An arginine at the end of a helix sits in this site on a bacterial DUF4258 domain-containing protein, and both chains of an antibody Fv reach it.

Target sequence: MHELNPEAAATFIRDILTDRHRGSISFTKHARKQMALRGYTTQDVIHILGSGMVMDKDLKPNGQLHCRVEGRDLDGDMGIVVTAILDESRLLVITVLGGT

Starting Fv: VH: QVQLQESGPGLVKPSETLSLTCSISGVSVSILDNSWIRQSPGKGLEWIGYIPYIAGTFYNPSLKSRLTISVDTSKNQFSLKITSVTAADTAVYYCASMDGNGDEIFDYWGQGTPVTVSS VL: EIVLTQSPATLSVSPGGRASLSCRASQSKSRAISWYQQKPGQAPRLVIYGTSNRATDISPRFSGSRSGTDFNLTISRMQSGDFAVYFCQQLGAYTSTFGQGTKLEIK

A model of the two together, with the target as the first chain:
């Protein structure tokens, strides 16, 4: 866990997003509400996760790594996505901040 | 039943620090997106900043150098400090919290507390 | 910075009538708007979020829509509890702004 630097964590996230056979992304109810409030689509979130920088990492007591990813949405505005890495093939989006 | 209540001094001298606390009952502060908003006759509603339940703290850029927002989970409270206040900081201050963790969205507000900056 | 300009400043409507309130974003960057209702002496209350979604326990007489940079709140069959000040809000990653308000008053 301590071996994942921000660039390695970002690469790990991108690998999950591009894995057409095993990769998956899901969203908490909280994340969906924040997306609605801010006018974000799933594609905006995927774009931030696929092109952004990991600004903070937090290993939770349940063993999940939470990453704060900052990047640009599809309109080019800064957005923040907090995602859990559940395993080598699954992401769970916890919340989003963004929209302008 | 969820309730939010602002508390703090109603009168603050210029150049001093405005300090407010929002006390929450009926729900944990740690699962909410928590905000401070103020309202004045000249400027209407002004977002001050917020502390989402995850992802850090965010401040209005025009006020950022003077602001601190923090959470005390043991007391189920979140707070606002504004340093070096002037008459422009005179307003009614609201705390507000949003709970989107279930199927519905809940929007909670305190009743508002007036703060006057005056010598 | 996104500026939200509400119009009109004051709107007079008869009970049972229909109100249409406008919120214009200064740039086409605004993706979604929330609407808040505030009655005298009370805190604001969320009415619409994400442009067109009603908040919990909000009457279907309230609806929100968008055309370009113009966002609208429509209230049909106006009731006494609907006469209030209405504010639009947008949310960004680092900031949020409110419009200046529209006072909806009895004609």
């Amino acid at each position: 866990m301590h071996e994942l630097n921000p660039e390695a964590a970002a690469t790990f996230i991108r690998d999950i997003l591009t894995d057409r056979h095993r990769g998956s992304i899901s969203f908490t109810k909280h994340a969906r509400k924040q997306m609605a409030l801010r006018g974000y689509t799933t594609q905006d979130v995927i774009h931030i996760l696929g092109s952004g920088m990991v600004m903070d990492k937090d290993l939770k007591p349940n063993g999940q790594l939470h990453c704060r990813v900052e990047g640009r949405d599809l309109d080019g505005d800064m957005g923040i996505v907090v995602t859990a890495i559940l395993d080598e093939s699954r992401l769970l989006v916890i919340t989003v901040l963004g929209g302008t | 039943q969820v309730q939010l209540q602002e508390s703090g001094p109603g009168l603050v001298k210029p150049s001093e620090t405005l300090s407010l606390t929002c006390s929450i009952s009926g729900v944990s502060v740690s699962i909410l997106d928590n905000s401070w908003i103020r309202q004045s006759p000249g400027k209407g509603l002004e977002w001050i900043g917020y502390i989402p339940y995850i992802a850090g703290t965010f401040y209005n850029p025009s006020l950022k150098s003077r602001l601190t927002i923090s959470v005390d989970t043991s007391k189920n409270q979140f707070s606002l400090k504004i340093t070096s206040v002037t008459a422009a900081d005179t307003a009614v201050y609201y705390c507000a919290s949003m709970d989107g963790n279930g199927d519905e969205i809940f929007d909670y507000w305190g009743q508002g507390t007036p703060v006057t900056v005056s010598s | 910075e996104i500026v939200l300009t509400q119009s009109p400043a004051t709107l007079s409507v008869s009970p049972g009538g229909r109100a249409s309130l406008s919120c214009r974003a200064s740039q086409s960057k605004s993706r979604a708007i929330s609407w808040y209702q505030q009655k005298p002496g009370q805190a604001p209350r969320l009415v619409i979020y994400g442009t067109s979604n009603r908040a919990t326990d909000i009457s279907p007489r309230f609806s929100g829509s968008r055309s370009g940079t113009d966002f609208n709140l429509t209230i049909s069959r106006m009731q006494s509890g609907d006469f209030a000040v209405y504010f639009c809000q947008q949310l960004g990653a680092y900031t949020s702004t409110f419009g200046q308000g529209t006072k909806l008053e009895i004609k």

All structures and changes in binding here come from computation, with none measured. Numbering is sequential along each chain and follows no antibody scheme. Antibody residues are marked heavy or light; the others, including that arginine, R38, belong to the target. Each round mutates the baseline, the best design so far.

## Round 1

Heavy Y50 hydrogen-bonds to R38 and touches L97, heavy F58 rests on I80 and L97, and light K29 pairs with D77. What happens to binding in the heavy Y50V/heavy F58M/light K29L variant?

Prediction: It likely drops sharply. The valine loses steady contact, the methionine keeps only L97, and the leucine touches D75 with no salt bridge. Losing two rings and two polar links probably hurts, though their shares cannot be separated.

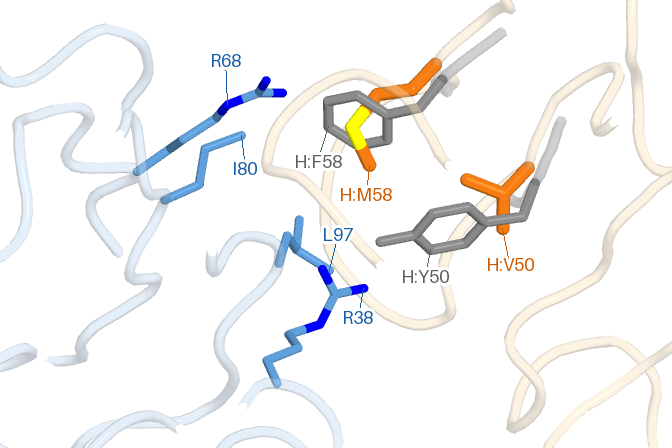
Heavy Y50V/F58M near target R38, R68, I80 and L97, with old side chains gray, new ones orange and target residues blue. Each close-up shows one of several predicted models, with close polar atoms joined by dashes; the discussion ignores those that don't recur across predictions.

## Round 2

Light L91, in CDR-L3, lies against L37 and R38. Is the effect of light L91F on affinity positive, negative, or null?

Prediction: Negative. Phenylalanine retains only R38, heavy I105 also loses L37, and light Q90 loses its hydrogen bond to T100. The ring may be too bulky for this spot beside the helix.

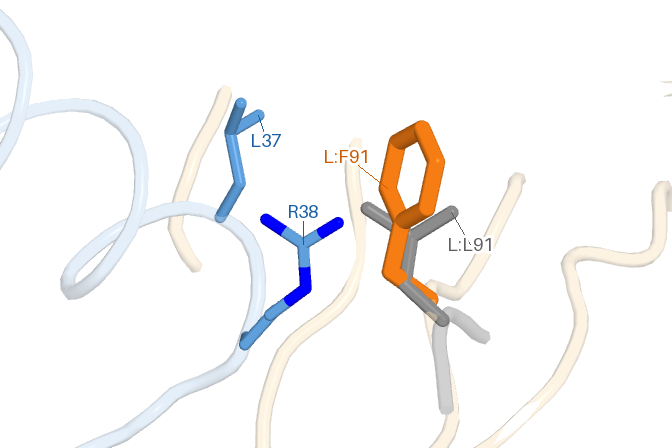
Light L91F beside target L37 and R38.

## Round 3

Heavy D33 hydrogen-bonds to H30 and Q34, heavy P52 touches L97, and light R31 forms salt bridges with D44, D73 and D75. Would heavy D33Q/heavy P52I/light R31Y bind better or worse than the baseline?

Prediction: Much worse. No reliable bound arrangement emerges. Removing a positive charge from three aspartates is a plausible cause, but the heavy mutations may contribute.

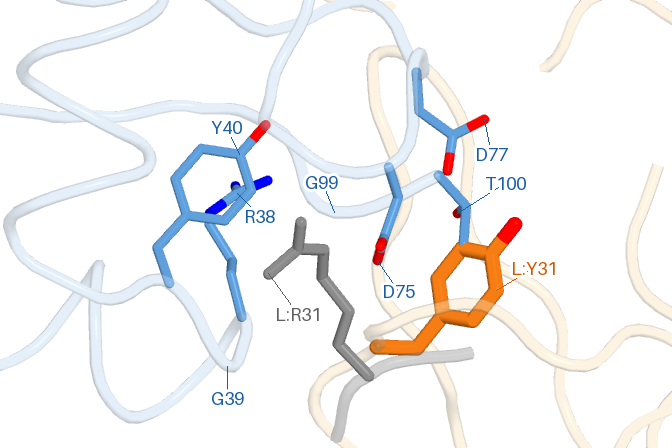
Light R31Y laid onto the baseline pose, near target G39, Y40, D75 and D77.

## Round 4

Heavy I105 rests on K33 and L37, light K29 pairs with D77, and light N53 grazes A36. How does binding respond to heavy I105Y/light K29R/light N53W?

Prediction: It likely falls steeply. The antibody cannot be placed with confidence, so its contacts are unknown. Two new aromatic side chains might crowd the helix.

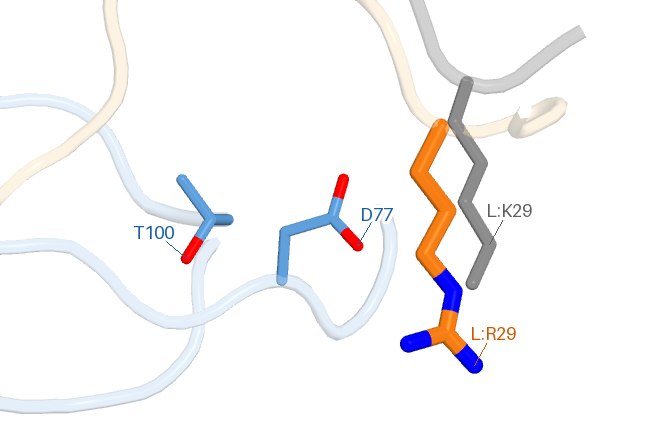
Light K29R with target D77 and T100.

## Round 5

Heavy Y53, in CDR-H2, leans on H30 and I94. Is the effect of heavy Y53T positive, negative, or null?

Prediction: Negative. Threonine makes no lasting contact, although neighboring heavy I54 picks up I94. It is probably too short to cover the surface that the ring reaches.

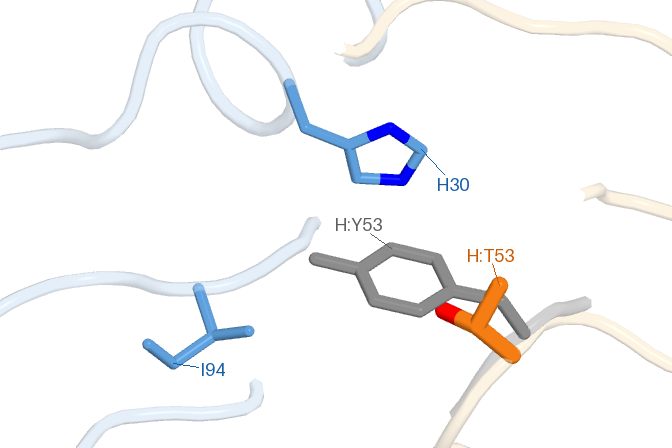
Heavy Y53T with target H30 and I94.

## Round 6

Besides pairing with D44, D73 and D75, light R31 in CDR-L1 hydrogen-bonds to the G39 backbone. Suppose you are considering ordering light R31K: should it bind better or worse than the baseline?

Prediction: Neither; about the same. Lysine gives up D44 and the backbone bond, but pairs with D73, D75 and D77 and still touches G39 and Y40. This acidic patch seems to accept either long, positive side chain.

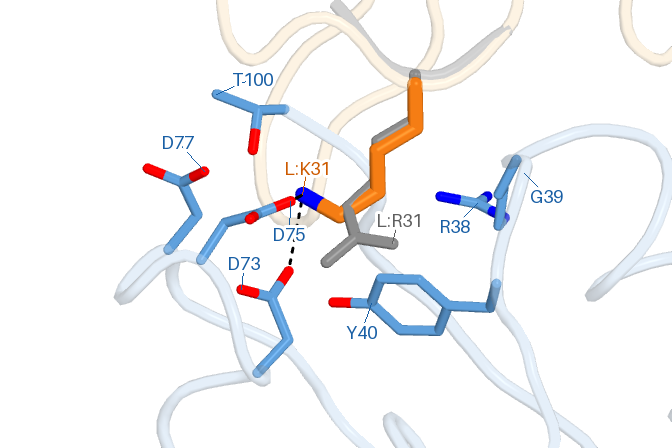
Light R31K among target G39, Y40, D73, D75 and D77.

## Round 7

Light T51, in CDR-L2, has no consistent contact with the target. What happens to binding with light T51V?

Prediction: It likely stays put. Valine makes no steady contact either, and a similarly sized replacement off the interface presumably matters little. The starting design remains the baseline.

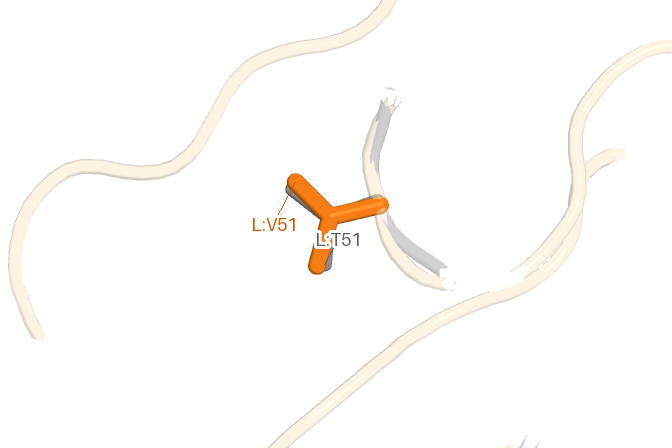
Light T51V, with no target residue close enough to draw.

## Round 8

In CDR-H3, heavy D103 pairs with target K29 and bonds to K33 through its backbone. Heavy N101 brushes target K29 and H30, and heavy E104 brushes K33. Is the effect of heavy N101Q/D103E/E104W positive, negative, or null?

Prediction: Strongly negative. The glutamate keeps the salt bridge and the tryptophan backbone bonds to K33, while the glutamine loses touch. Elsewhere, heavy I105 releases L37 and light I2 releases T100. These modest shifts do not explain so large a drop.

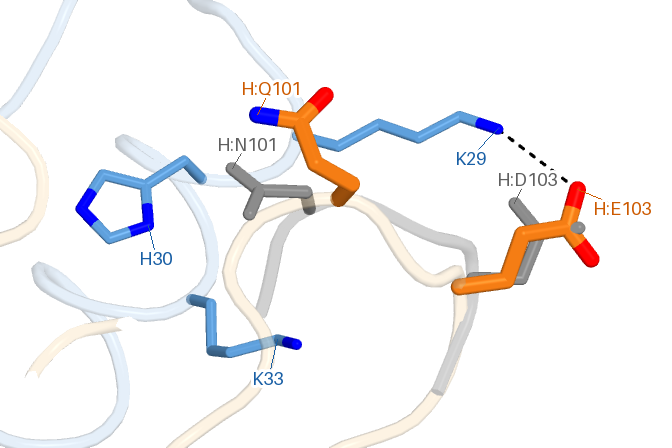
Heavy N101Q/D103E near target K29, H30 and K33.

## Round 9

Heavy G100 shares a backbone hydrogen bond with H30, light K29 pairs with D77, and light A55 has no steady partner. Would heavy G100L/light K29N/light A55I bind better or worse than the baseline?

Prediction: Better, and this becomes the baseline. Heavy L100 keeps the backbone bond and settles against H30, K33, Q34 and L37. Light N29 only skims D75 and D77, light R31 takes over the D77 salt bridge, and light I55 remains unengaged. Covering the helix face with leucine is the likeliest benefit, though the three mutations are tested together.

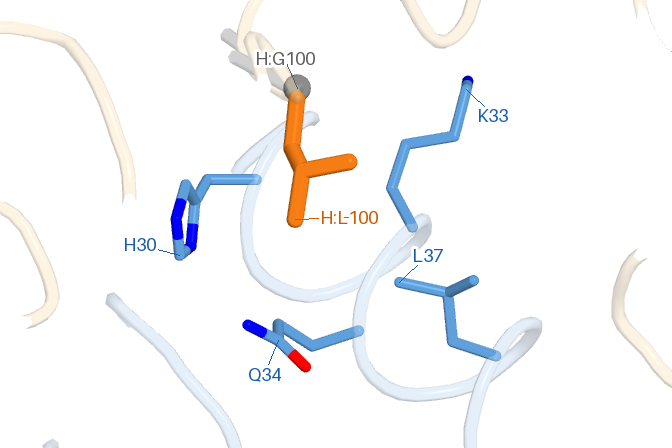
Heavy G100L against target H30, K33, Q34 and L37.

## Round 10

Heavy A55, in CDR-H2, now just grazes R68, V82 and L97. What happens to binding in the heavy A55V variant?

Prediction: It likely goes up, and the mutation is carried forward. Valine packs against L97, while several light-chain contacts rearrange. Its two extra methyl groups probably fill space over this hydrophobic part of the target's strands.

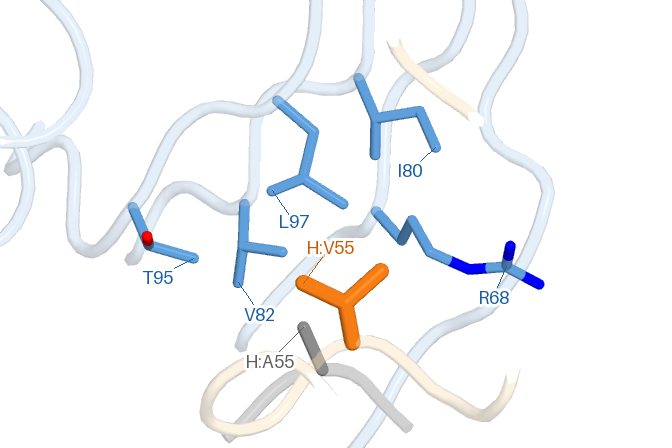
Heavy A55V near target R68, I80, V82, T95 and L97.

## Round 11

Heavy T57, also in CDR-H2, makes no sustained target contact. Is the effect of heavy T57P positive, negative, or null?

Prediction: Null, so the baseline stands. Proline finds no partner either, and contacts elsewhere are both gained and lost. The loop appears to tolerate the added rigidity without profiting from it.

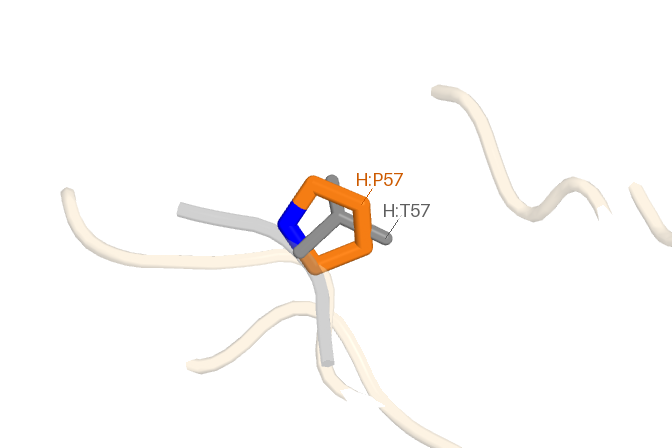
Heavy T57P, with no target residue near enough to show.

## Round 12

Heavy Y53 rests on H30, heavy N101 skims target K29 and H30, and light G50 lies at the edge of A36 and L37. If you order heavy Y53L/heavy N101D/light G50Y, should you expect better or worse binding?

Prediction: Far worse. The leucine still touches H30, the aspartate hydrogen-bonds to it, and the tyrosine reaches G39. Some contacts with T95, D77 and G99 vanish as others form, leaving no clear explanation for the size of the loss.

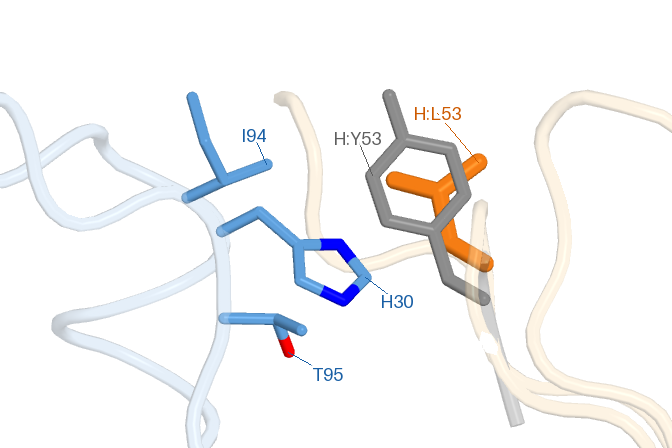
Heavy Y53L with target H30, I94 and T95.

## Round 13

Heavy I54 covers V82, I94 and T95, while heavy D99 and heavy F106 in CDR-H3 have no stable target contact. How does binding respond to heavy I54G/D99L/F106K?

Prediction: It likely rises, and all three mutations join the baseline. The glycine scarcely reaches V82, and the other two positions stay unengaged. However, heavy Y53 regains I94, heavy V55 meets R68, and heavy Y50 recovers a lapsed hydrogen bond to R38. Glycine may let CDR-H2 settle more closely, or the CDR-H3 mutations may help indirectly.

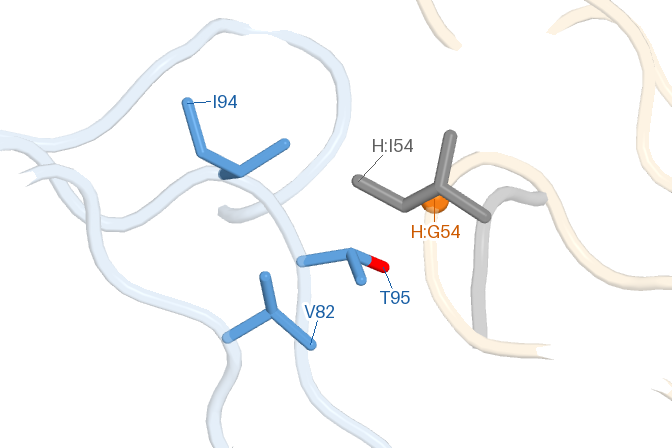
Heavy I54G near target V82, I94 and T95.

## Round 14

The heavy G102 backbone bonds to K33, light R31 pairs with D44, D73 and D75, and light S34 grazes L37. Is the effect of heavy G102V/light R31Q/light S34Y positive, negative, or null?

Prediction: Strongly negative. The model finds no trustworthy pose. Neutral glutamine cannot form salt bridges, and the two enlarged side chains might clash, but either explanation is conjecture.

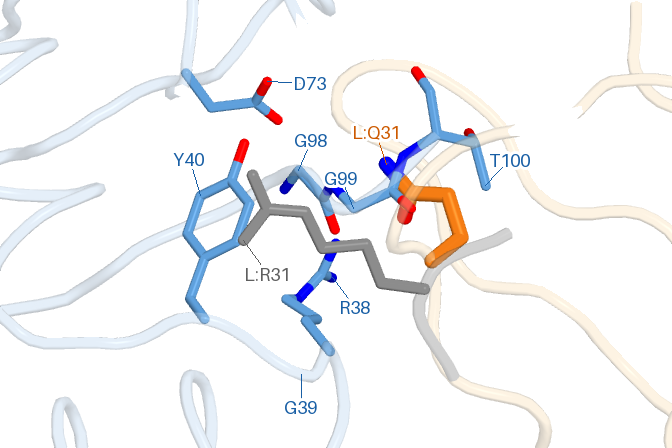
Light R31Q laid onto the baseline pose, near target G39, Y40, D73 and G99.

## Round 15

Heavy Y50 and the light G92 backbone both hydrogen-bond to R38, and light A93 touches M78 and I80. Would heavy Y50F/light G92R/light A93N bind better or worse than the baseline?

Prediction: Worse. Phenylalanine, lacking the hydroxyl, only brushes R38 and L97. Light R92 pairs with D77, and light N93 makes a backbone bond with G99. These new links apparently fail to repay the loss of two hydrogen bonds to R38 and the packing on M78 and I80.

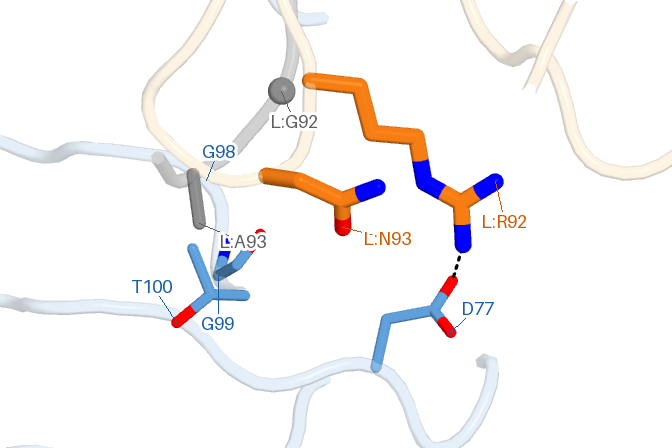
Light G92R/A93N near target D77, G98, G99 and T100, with the old binder laid onto the new pose.

## Round 16

Heavy D33 hydrogen-bonds to Q34 and heavy Y50 to R38, while heavy N101 lightly contacts target K29 and H30. What happens to binding with heavy D33H/Y50R/N101H?

Prediction: It likely goes far down. Heavy H33 bonds to H30 and T100 instead of Q34, heavy R50 merely skims G98 and T100, and heavy H101 grazes H30 and K33. Replacing a partner of R38 with another arginine may cause repulsion, compounded by removing an acid near the basic helix.

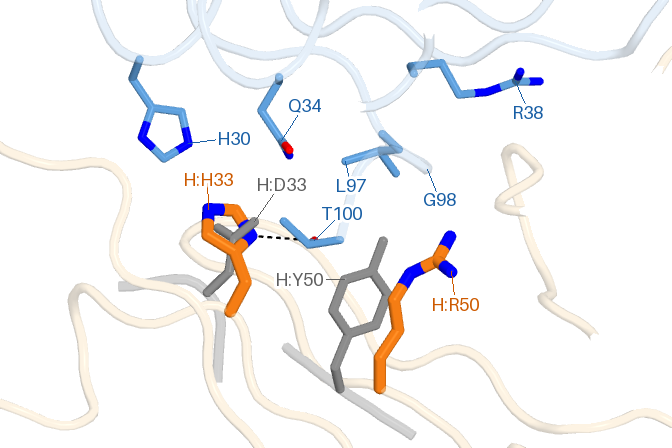
Heavy D33H/Y50R among target H30, Q34, R38, G98 and T100.

## Round 17

Heavy L100 lies across H30, K33, Q34 and L37 and shares a backbone bond with H30. Is the effect of heavy L100I positive, negative, or null?

Prediction: Strongly negative. Isoleucine still touches H30, K33 and Q34 but loses L37 and the backbone bond, and heavy G102 loses its bond to K33. Branching next to the backbone probably distorts the fit of CDR-H3, even though the side chain is the same size.

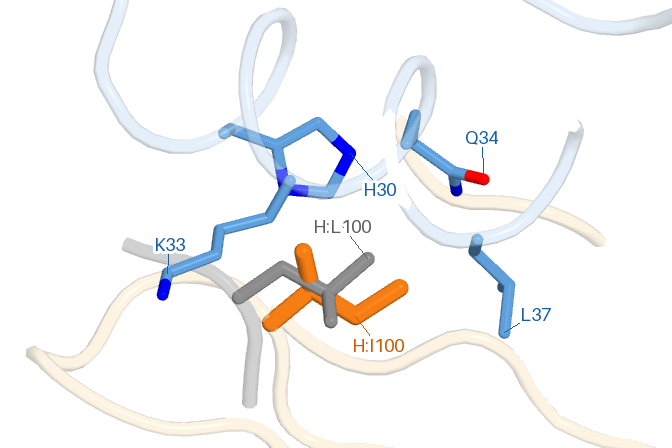
Heavy L100I against target H30, K33, Q34 and L37.

## What the target wants

The best design is the baseline from round 13, predicted to bind far better than the start. It carries heavy I54G/A55V/D99L/G100L/F106K and light K29N/A55I.

Final Fv: VH: QVQLQESGPGLVKPSETLSLTCSISGVSVSILDNSWIRQSPGKGLEWIGYIPYGVGTFYNPSLKSRLTISVDTSKNQFSLKITSVTAADTAVYYCASMLLNGDEIKDYWGQGTPVTVSS VL: EIVLTQSPATLSVSPGGRASLSCRASQSNSRAISWYQQKPGQAPRLVIYGTSNRITDISPRFSGSRSGTDFNLTISRMQSGDFAVYFCQQLGAYTSTFGQGTKLEIK

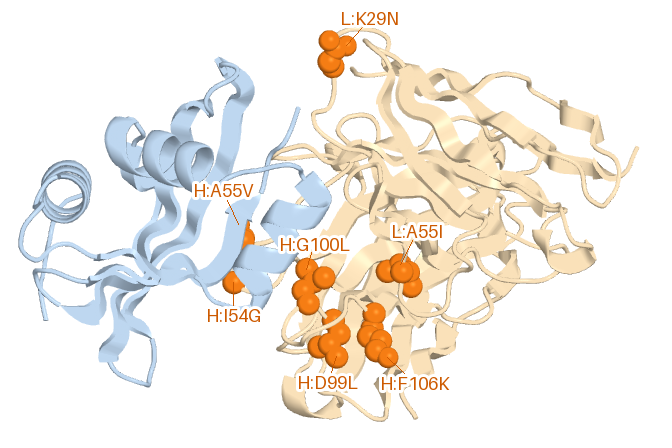
The final complex, with the target pale blue, the binder pale orange and side chains that differ from the start as orange spheres.

On the helix from target K29 to R38, the predictions favor closely fitted aliphatic side chains: leucine over isoleucine at heavy 100, and leucine over phenylalanine at light 91. Heavy I105 adds packing, while acidic heavy D33 and heavy D103 meet Q34 and target K29. R38 takes hydrogen bonds from heavy Y50 and the light G92 backbone, which seem worth keeping, although they are changed only in combinations.

Over the strands, the predictions favor a compact hydrophobic valine at heavy 55 against L97 and a large side chain such as tyrosine at heavy 53, spanning I94 and H30. Heavy F58 and light Y94 lay rings against I80. At the acidic patch around D73 and D75, they favor a positive charge at light 31, with arginine and lysine about equal.

They argue against shortening heavy 53, branching close to the backbone at heavy 100 and, less certainly, neutralizing light 31, putting positive charge at heavy 50 or crowding the helix with new aromatic rings.